# Stepwise replacements in a minibinder against a Meiothermus HNH protein

The target was an HNH endonuclease signature motif containing protein from Meiothermus.

Target sequence: MHQYRLQAHWSYARQHLRKREKGVCQVCGTETRPLKSSLMKLWKAAVQIGRTQRLAQDLYQHAEYRELALQYAQFAQELSQRGFHGFAAELPRRWRPRKAWKKPTDLWEADHIRPVVEGGTHAPENLRTLCQPCHKQMTRDLVRKRKKSNPGAG

Starting binder: MEKLREALGSPDPAAGAALMPLLEETFGDKGLRNSPEFKKAVKLIEEAEDILDKIEKASGEEKEKLKKKYRKVAKKLEKVLEELEEILKAKQ

The two are predicted to dock like this:
Amino acid sequence: MHQYRLQAHWSYARQHLRKREKGVCQVCGTETRPLKSSLMKLWKAAVQIGRTQRLAQDLYQHAEYRELALQYAQFAQELSQRGFHGFAAELPRRWRPRKAWKKPTDLWEADHIRPVVEGGTHAPENLRTLCQPCHKQMTRDLVRKRKKSNPGAG
Amino acid sequence: MEKLREALGSPDPAAGAALMPLLEETFGDKGLRNSPEFKKAVKLIEEAEDILDKIEKASGEEKEKLKKKYRKVAKKLEKVLEELEEILKAKQ
């Protein structure tokens, strides 16, 4: 019951942030939607060729597919170096069911302005969009803050 | 060949994703796909990819040990790629 209500609130909160901030990181200004769209464009093109060539033993022998795989790997590398995750860096060498292709996901996270452990709520006024790198940094900063406030004390 | 060396030069899992398609583009498409040297390169890339997967999950001292292991495989792979390049030049 409790987890179910929290999941429902989080889903609505994420939809609200998506409309309000449109995937723009509120800390660093990164526009995550165009980055995801670039990955998705390559991914969709590759899936389409993979479906057409579904009997091929090695899709990398197909020149157009191989070019897409190289472009995708290069862009995934650039994003990974920036701290993004939520996508595979490698497109499949053989046709596989669509679920196995690991479709790129959102490159942003919902972040509590006031942490829940400090009394923050899931209300939209207490939430902001952060890119994945900034969200990870804020989580690390919170952990460090709480360790300094509670250095081994009961 | 330059792209292969660049992708190989970093123990970066994301860079490693380009190794196999680059091998195919550079040599496989040029009639070398069935050669012993190409097959050896494939096996070395597979080994490199396995190490890169472990590097992605590792931290600290373990990660540095894995990077050293990767560099040893990369050196072996570079020698095989040079052999492939010489074979390709001889065919042209």

Every structure and outcome here was predicted by computation, and none was measured.

## Step 1: A to R at position 15, P to R at 21, E to Q at 24

These replacements gave a large predicted loss against the parent sequence (the best design so far, here the starting binder). In the parent, binder A15 grazed target Q77, P21 rested on target Y60, R66 and L70, and E24 lay against target Q61 and R66, near the like charge of D58. The variant could not be placed reliably and was dropped. An arginine beside target R66 may have been repelled, but no replacement was tested alone.

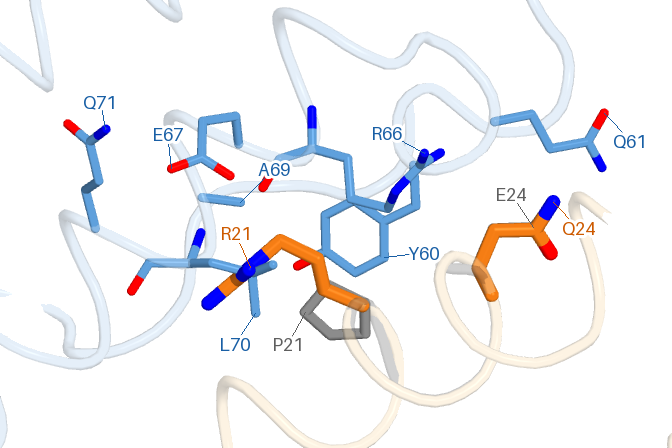
P to R at position 21 and E to Q at 24, overlaid on the parent pose near target Y60, Q61, R66 and L70, with old side chains gray, new ones orange and target residues blue. Each close-up shows one of several predicted models, with close polar atoms joined by dashes; a bond that most other predictions lack is treated as absent in the text.

## Step 2: M to Q at position 20, D to P at 29, R to Q at 33

This variant was predicted to bind far more weakly and was discarded. Binder M20 had contacted target Y60 and R93, D29 had formed a salt bridge with target R66, and R33 had touched target Q61. No dependable arrangement emerged. Proline cannot make that bridge and tends to disrupt helices, while glutamine is more polar than methionine, so several causes were plausible.

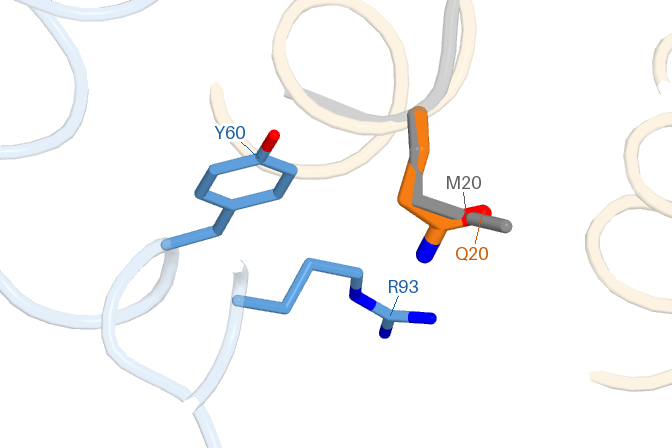
M to Q at position 20, overlaid on the parent pose beside target Y60 and R93.

## Step 3: M to E at position 20, P to F at 21

The pair was predicted to destabilize the complex greatly and was not kept. Both original residues had leaned on target Y60, and without them the binder's placement was uncertain. A charge against that ring, or a bulky phenylalanine in proline's small space, may have been responsible.

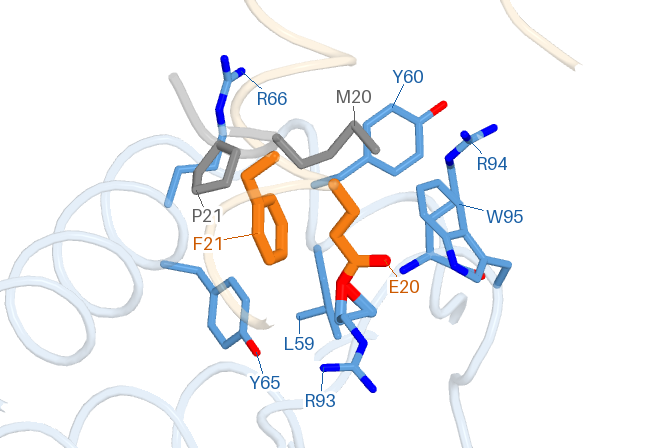
M to E at position 20 and P to F at 21, near target Y60, R66 and R93.

## Step 4: A to K at position 17

Lysine alone brought a large predicted loss, so the parent sequence stood. Binder A17 had sat against target A89 and E90. Although lysine might have paired with that glutamate, no convincing complex formed, perhaps because its charge would have been partly buried.

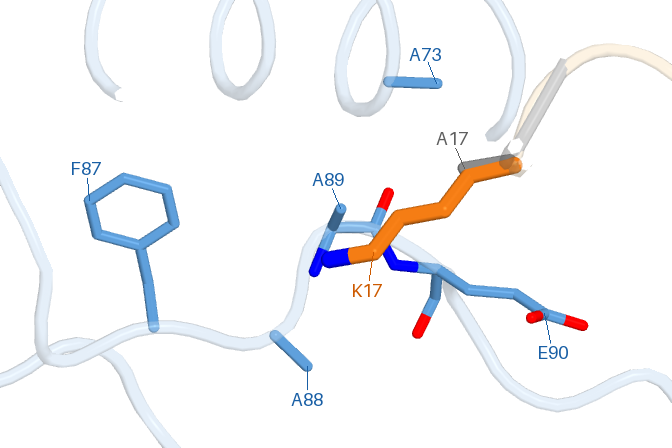
A to K at position 17, overlaid on the parent pose near target A73, F87, A89 and E90.

## Step 5: L to M at position 22, E to D at 25, R to Y at 33

The result was expected to be a much weaker binder and was set aside. Binder L22 had met target L70, E25 had lain against target R66 near E67, and R33 had reached target Q61. With no trustworthy model of the new contacts, the three effects could not be separated.

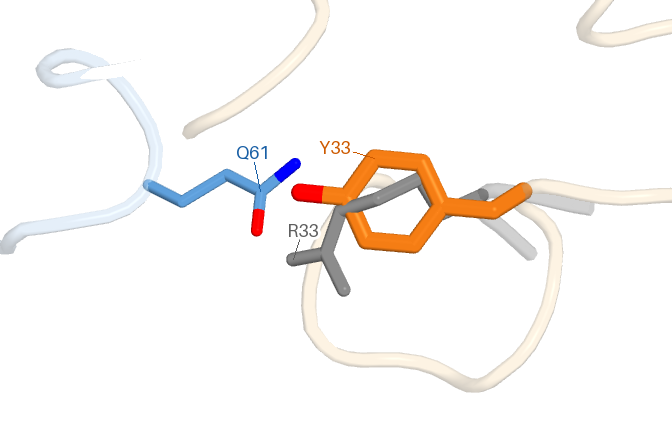
R to Y at position 33, overlaid on the parent pose beside target Q61.

## Step 6: L to F at position 22

With phenylalanine here, the design was predicted to bind far more weakly, and leucine stayed. Binder L22 had made a hydrophobic contact with target L70, whereas the variant found no clear seat. Since both side chains are nonpolar, size or shape was the likelier problem.

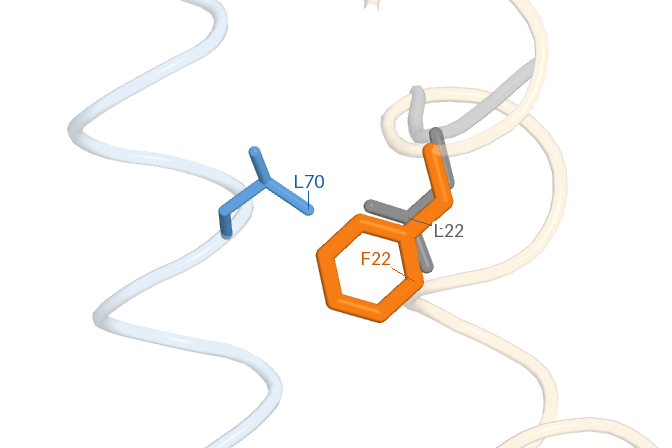
L to F at position 22, beside target L70.

## Step 7: E to Q at position 25, D to R at 53

These two replacements produced a predicted gain and entered the parent sequence. Binder E25 had pressed on target R66 close to the negative E67; neutral Q25 only brushed those two and target L70. Binder position 53 had no consistent target contact before or after. Relief of charge repulsion was a reasonable explanation, though neither replacement was isolated.

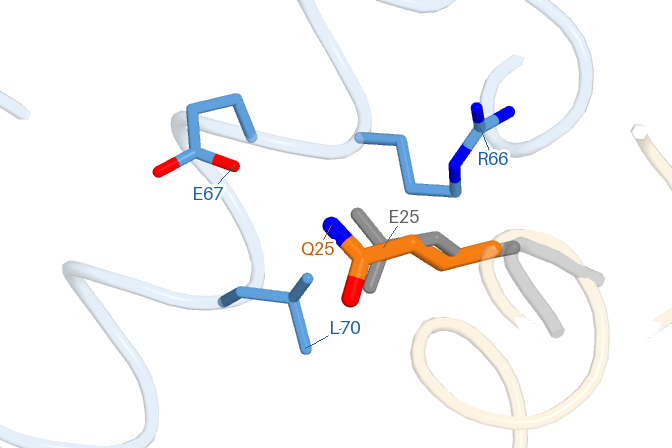
E to Q at position 25, near target R66, E67 and L70.

## Step 8: Q to V at position 25, R to I at 33

A large predicted loss followed, and neither replacement was retained. Binder Q25 had skimmed target R66, E67 and L70, and R33 had rested on target Q61. The variant's position was unresolved. Branched, nonpolar side chains may have been a poor match for these mostly polar neighbors.

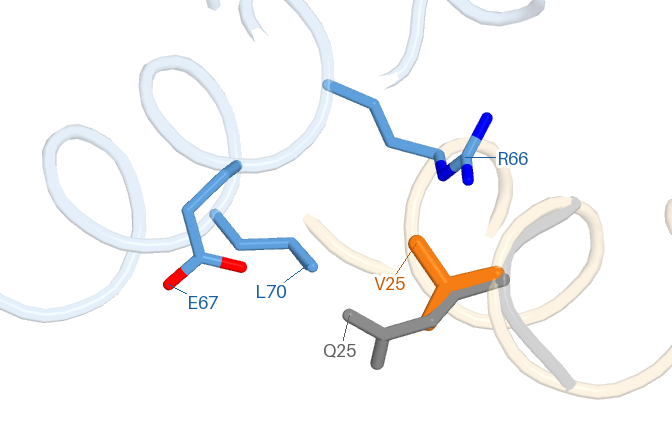
Q to V at position 25, overlaid on the parent pose near target R66, E67 and L70.

## Step 9: A to F at position 18, P to L at 21, D to E at 29

This combination was expected to be a weaker binder and was dropped. Binder A18 had scarcely reached target L70 and A73, while F18 packed against both and Q74. Binder L21 added target R66 and A69 to proline's contacts with Y60 and L70, and binder E29 kept the bridge to target R66. Binder E24 also lost its proximity to target D58. These seemingly favorable changes did not explain the loss.

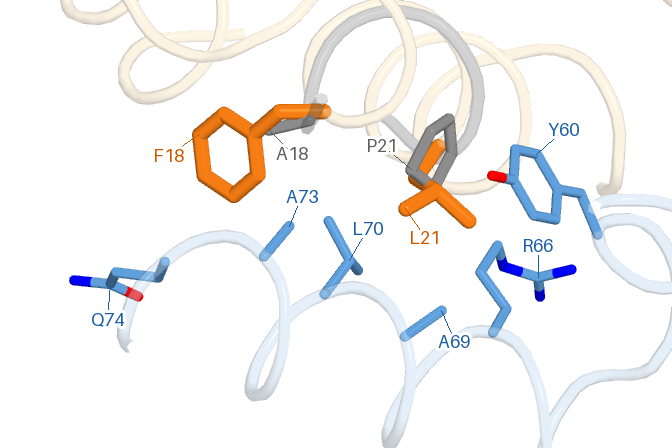
A to F at position 18 and P to L at 21, near target Y60, R66, L70, A73 and Q74.

## Step 10: D to Y at position 29

Tyrosine was predicted to destabilize the complex, so aspartate remained. The salt bridge from binder D29 to target R66 disappeared, and Y29 made no lasting contact in its place. This suggested that the charge pair contributed to the interface.

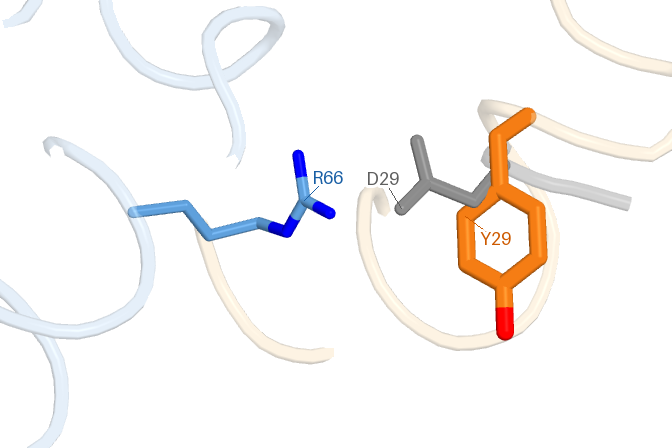
D to Y at position 29, with target R66.

## Step 11: A to V at position 18

The valine variant was predicted to bind more weakly and was not carried forward. Binder V18 sat against target A73 and Q74, where alanine had lightly touched target L70 and A73. As in step 9, added contact here accompanied a loss, hinting that close approach to this target helix required a small residue.

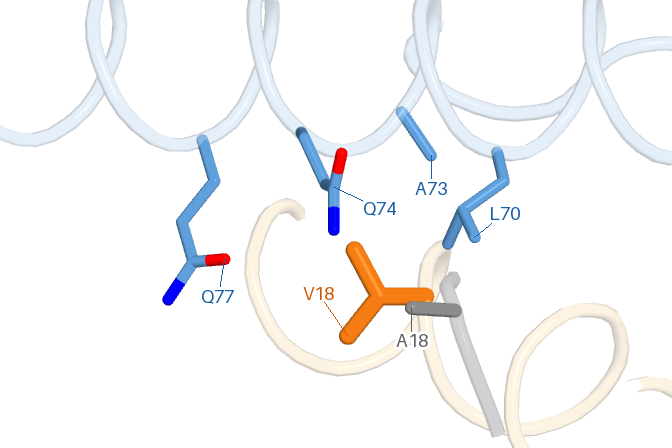
A to V at position 18, near target L70, A73, Q74 and Q77.

## Step 12: A to M at position 17

Methionine gave a predicted gain and joined the parent sequence. Whereas binder A17 had touched target A89 and E90, M17 reached target Y72, A73 and F87. A flexible, uncharged chain probably suited this aromatic patch in a way that the similarly long lysine had not.

Elsewhere, binder D12 gained a hydrogen bond to target S80, and binder A14 and A15 settled against target A76 and Q77, respectively. Binder E49 was no longer near the like charge of target E90.

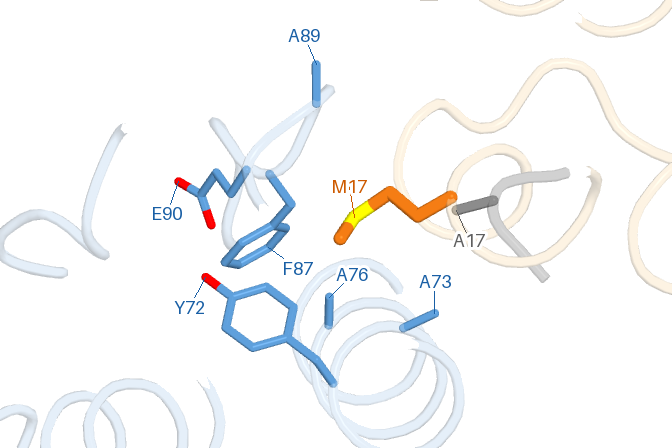
A to M at position 17, near target Y72, A73, F87, A89 and E90.

## Step 13: E to M at position 49

This replacement was predicted to stabilize the complex and was kept. Binder E49 had lacked a steady partner, but M49 packed against target L91. Binder M17 gained target L91 and W101, and binder P13 met target A88, while binder M20 left target R93 and binder E24 moved clear of target D58. Both the added hydrophobic contact and the removal of an acid near the target's E90 loop may have helped.

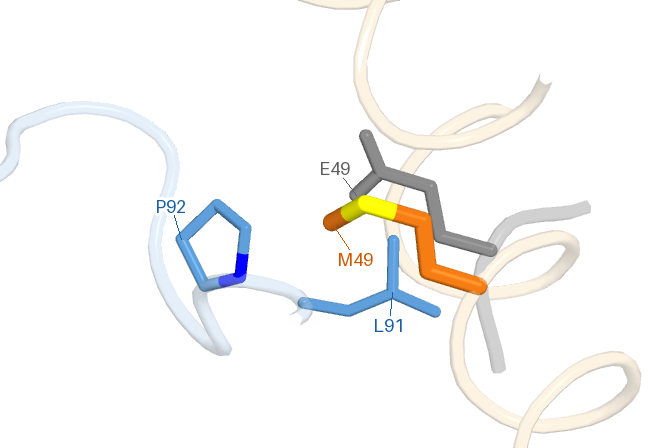
E to M at position 49, beside target L91 and P92.

## Step 14: D to N at position 12, P to R at 13, E to W at 24

The design carrying all three was predicted to bind more tightly and became the parent sequence. Binder N12 only grazed target S80, giving up aspartate's hydrogen bond. Binder R13 exchanged proline's packing on target A88 for a hydrogen bond to its backbone and a salt bridge with target E90. Binder W24 covered target D58, Y60, Q61 and R66, where glutamate had contacted target Y60, R66 and W95.

The binder also shifted. Its M17 traded target L91 and W101 for A88 and E90, its A14 lost target F87, and its R33 gained a hydrogen bond to target Q61. The new charge pair and the broad tryptophan ring were both plausible contributors, but their shares were unknown.

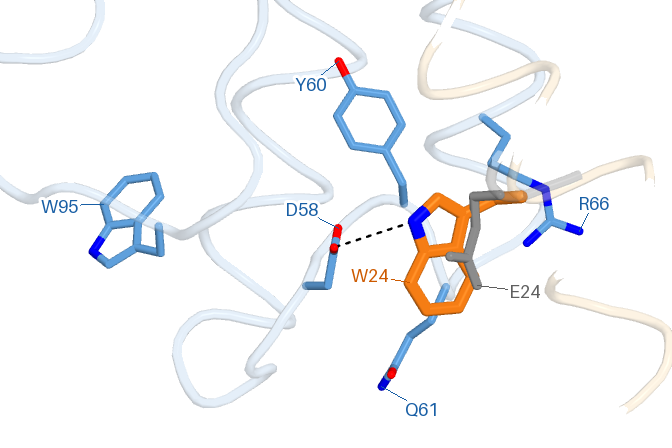
E to W at position 24, near target D58, Y60, Q61, R66 and W95.

## Step 15: D to E at position 29

Predicted binding was essentially unchanged, and the parent sequence kept aspartate. Binder E29 preserved the salt bridge with target R66 and added packing against it. Charge therefore seemed to matter more than length, and the loss in step 9 more likely arose at position 18 or 21.

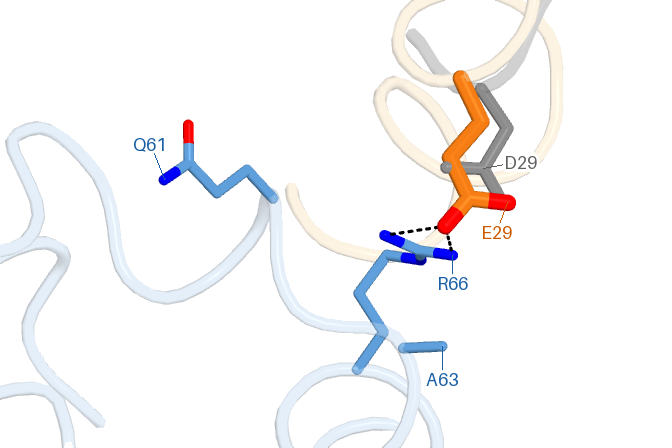
D to E at position 29, near target Q61, A63 and R66.

## The final design

The best design came from step 14 and was expected to be a much stronger binder than the start, with a confidently modelled interface. It carried the new residues N12, R13, M17, W24, Q25, M49 and R53.

Final binder: MEKLREALGSPNRAAGMALMPLLWQTFGDKGLRNSPEFKKAVKLIEEAMDILRKIEKASGEEKEKLKKKYRKVAKKLEKVLEELEEILKAKQ

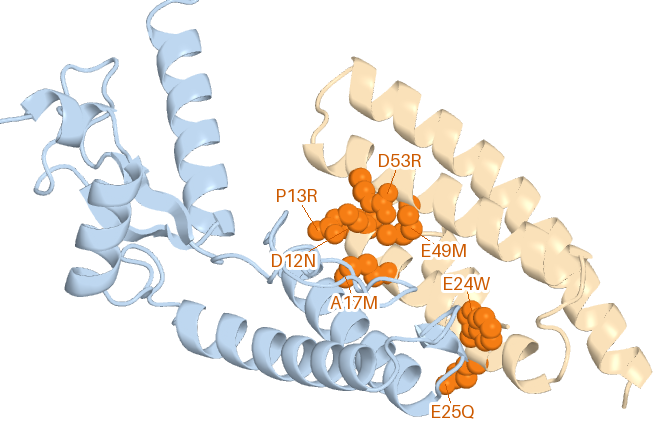
The whole final complex, with the target pale blue, the binder pale orange and side chains that differ from the start as orange spheres.

## What the predictions favored

The binder's second helix carried most of the interface. The predictions favored methionine at position 17 against target Y72 and A73, and an acid at 29 to pair with target R66. Between them, binder M20, P21, L22 and W24 formed a largely nonpolar surface over target Y60, R66 and L70, with neutral, polar Q25 near target E67.

Around target E90, the favored designs shed negative charge and added positive charge. In the final model, binder R13 and R53 both formed salt bridges with it, and M49 packed against it. Binder E46 paired with target R93, while binder E56 and R33 hydrogen-bonded to the target's G86 backbone and Q61, respectively.

Single replacements argued against lysine at binder position 17, valine at 18, phenylalanine at 22 and tyrosine at 29. Changes at 20, 21 and 33 appeared only in combinations, all predicted losses, so the case for preserving them was less direct. Overall, the predictions favored matched charges and bulk only at selected sites, since extra contact alone did not ensure a gain.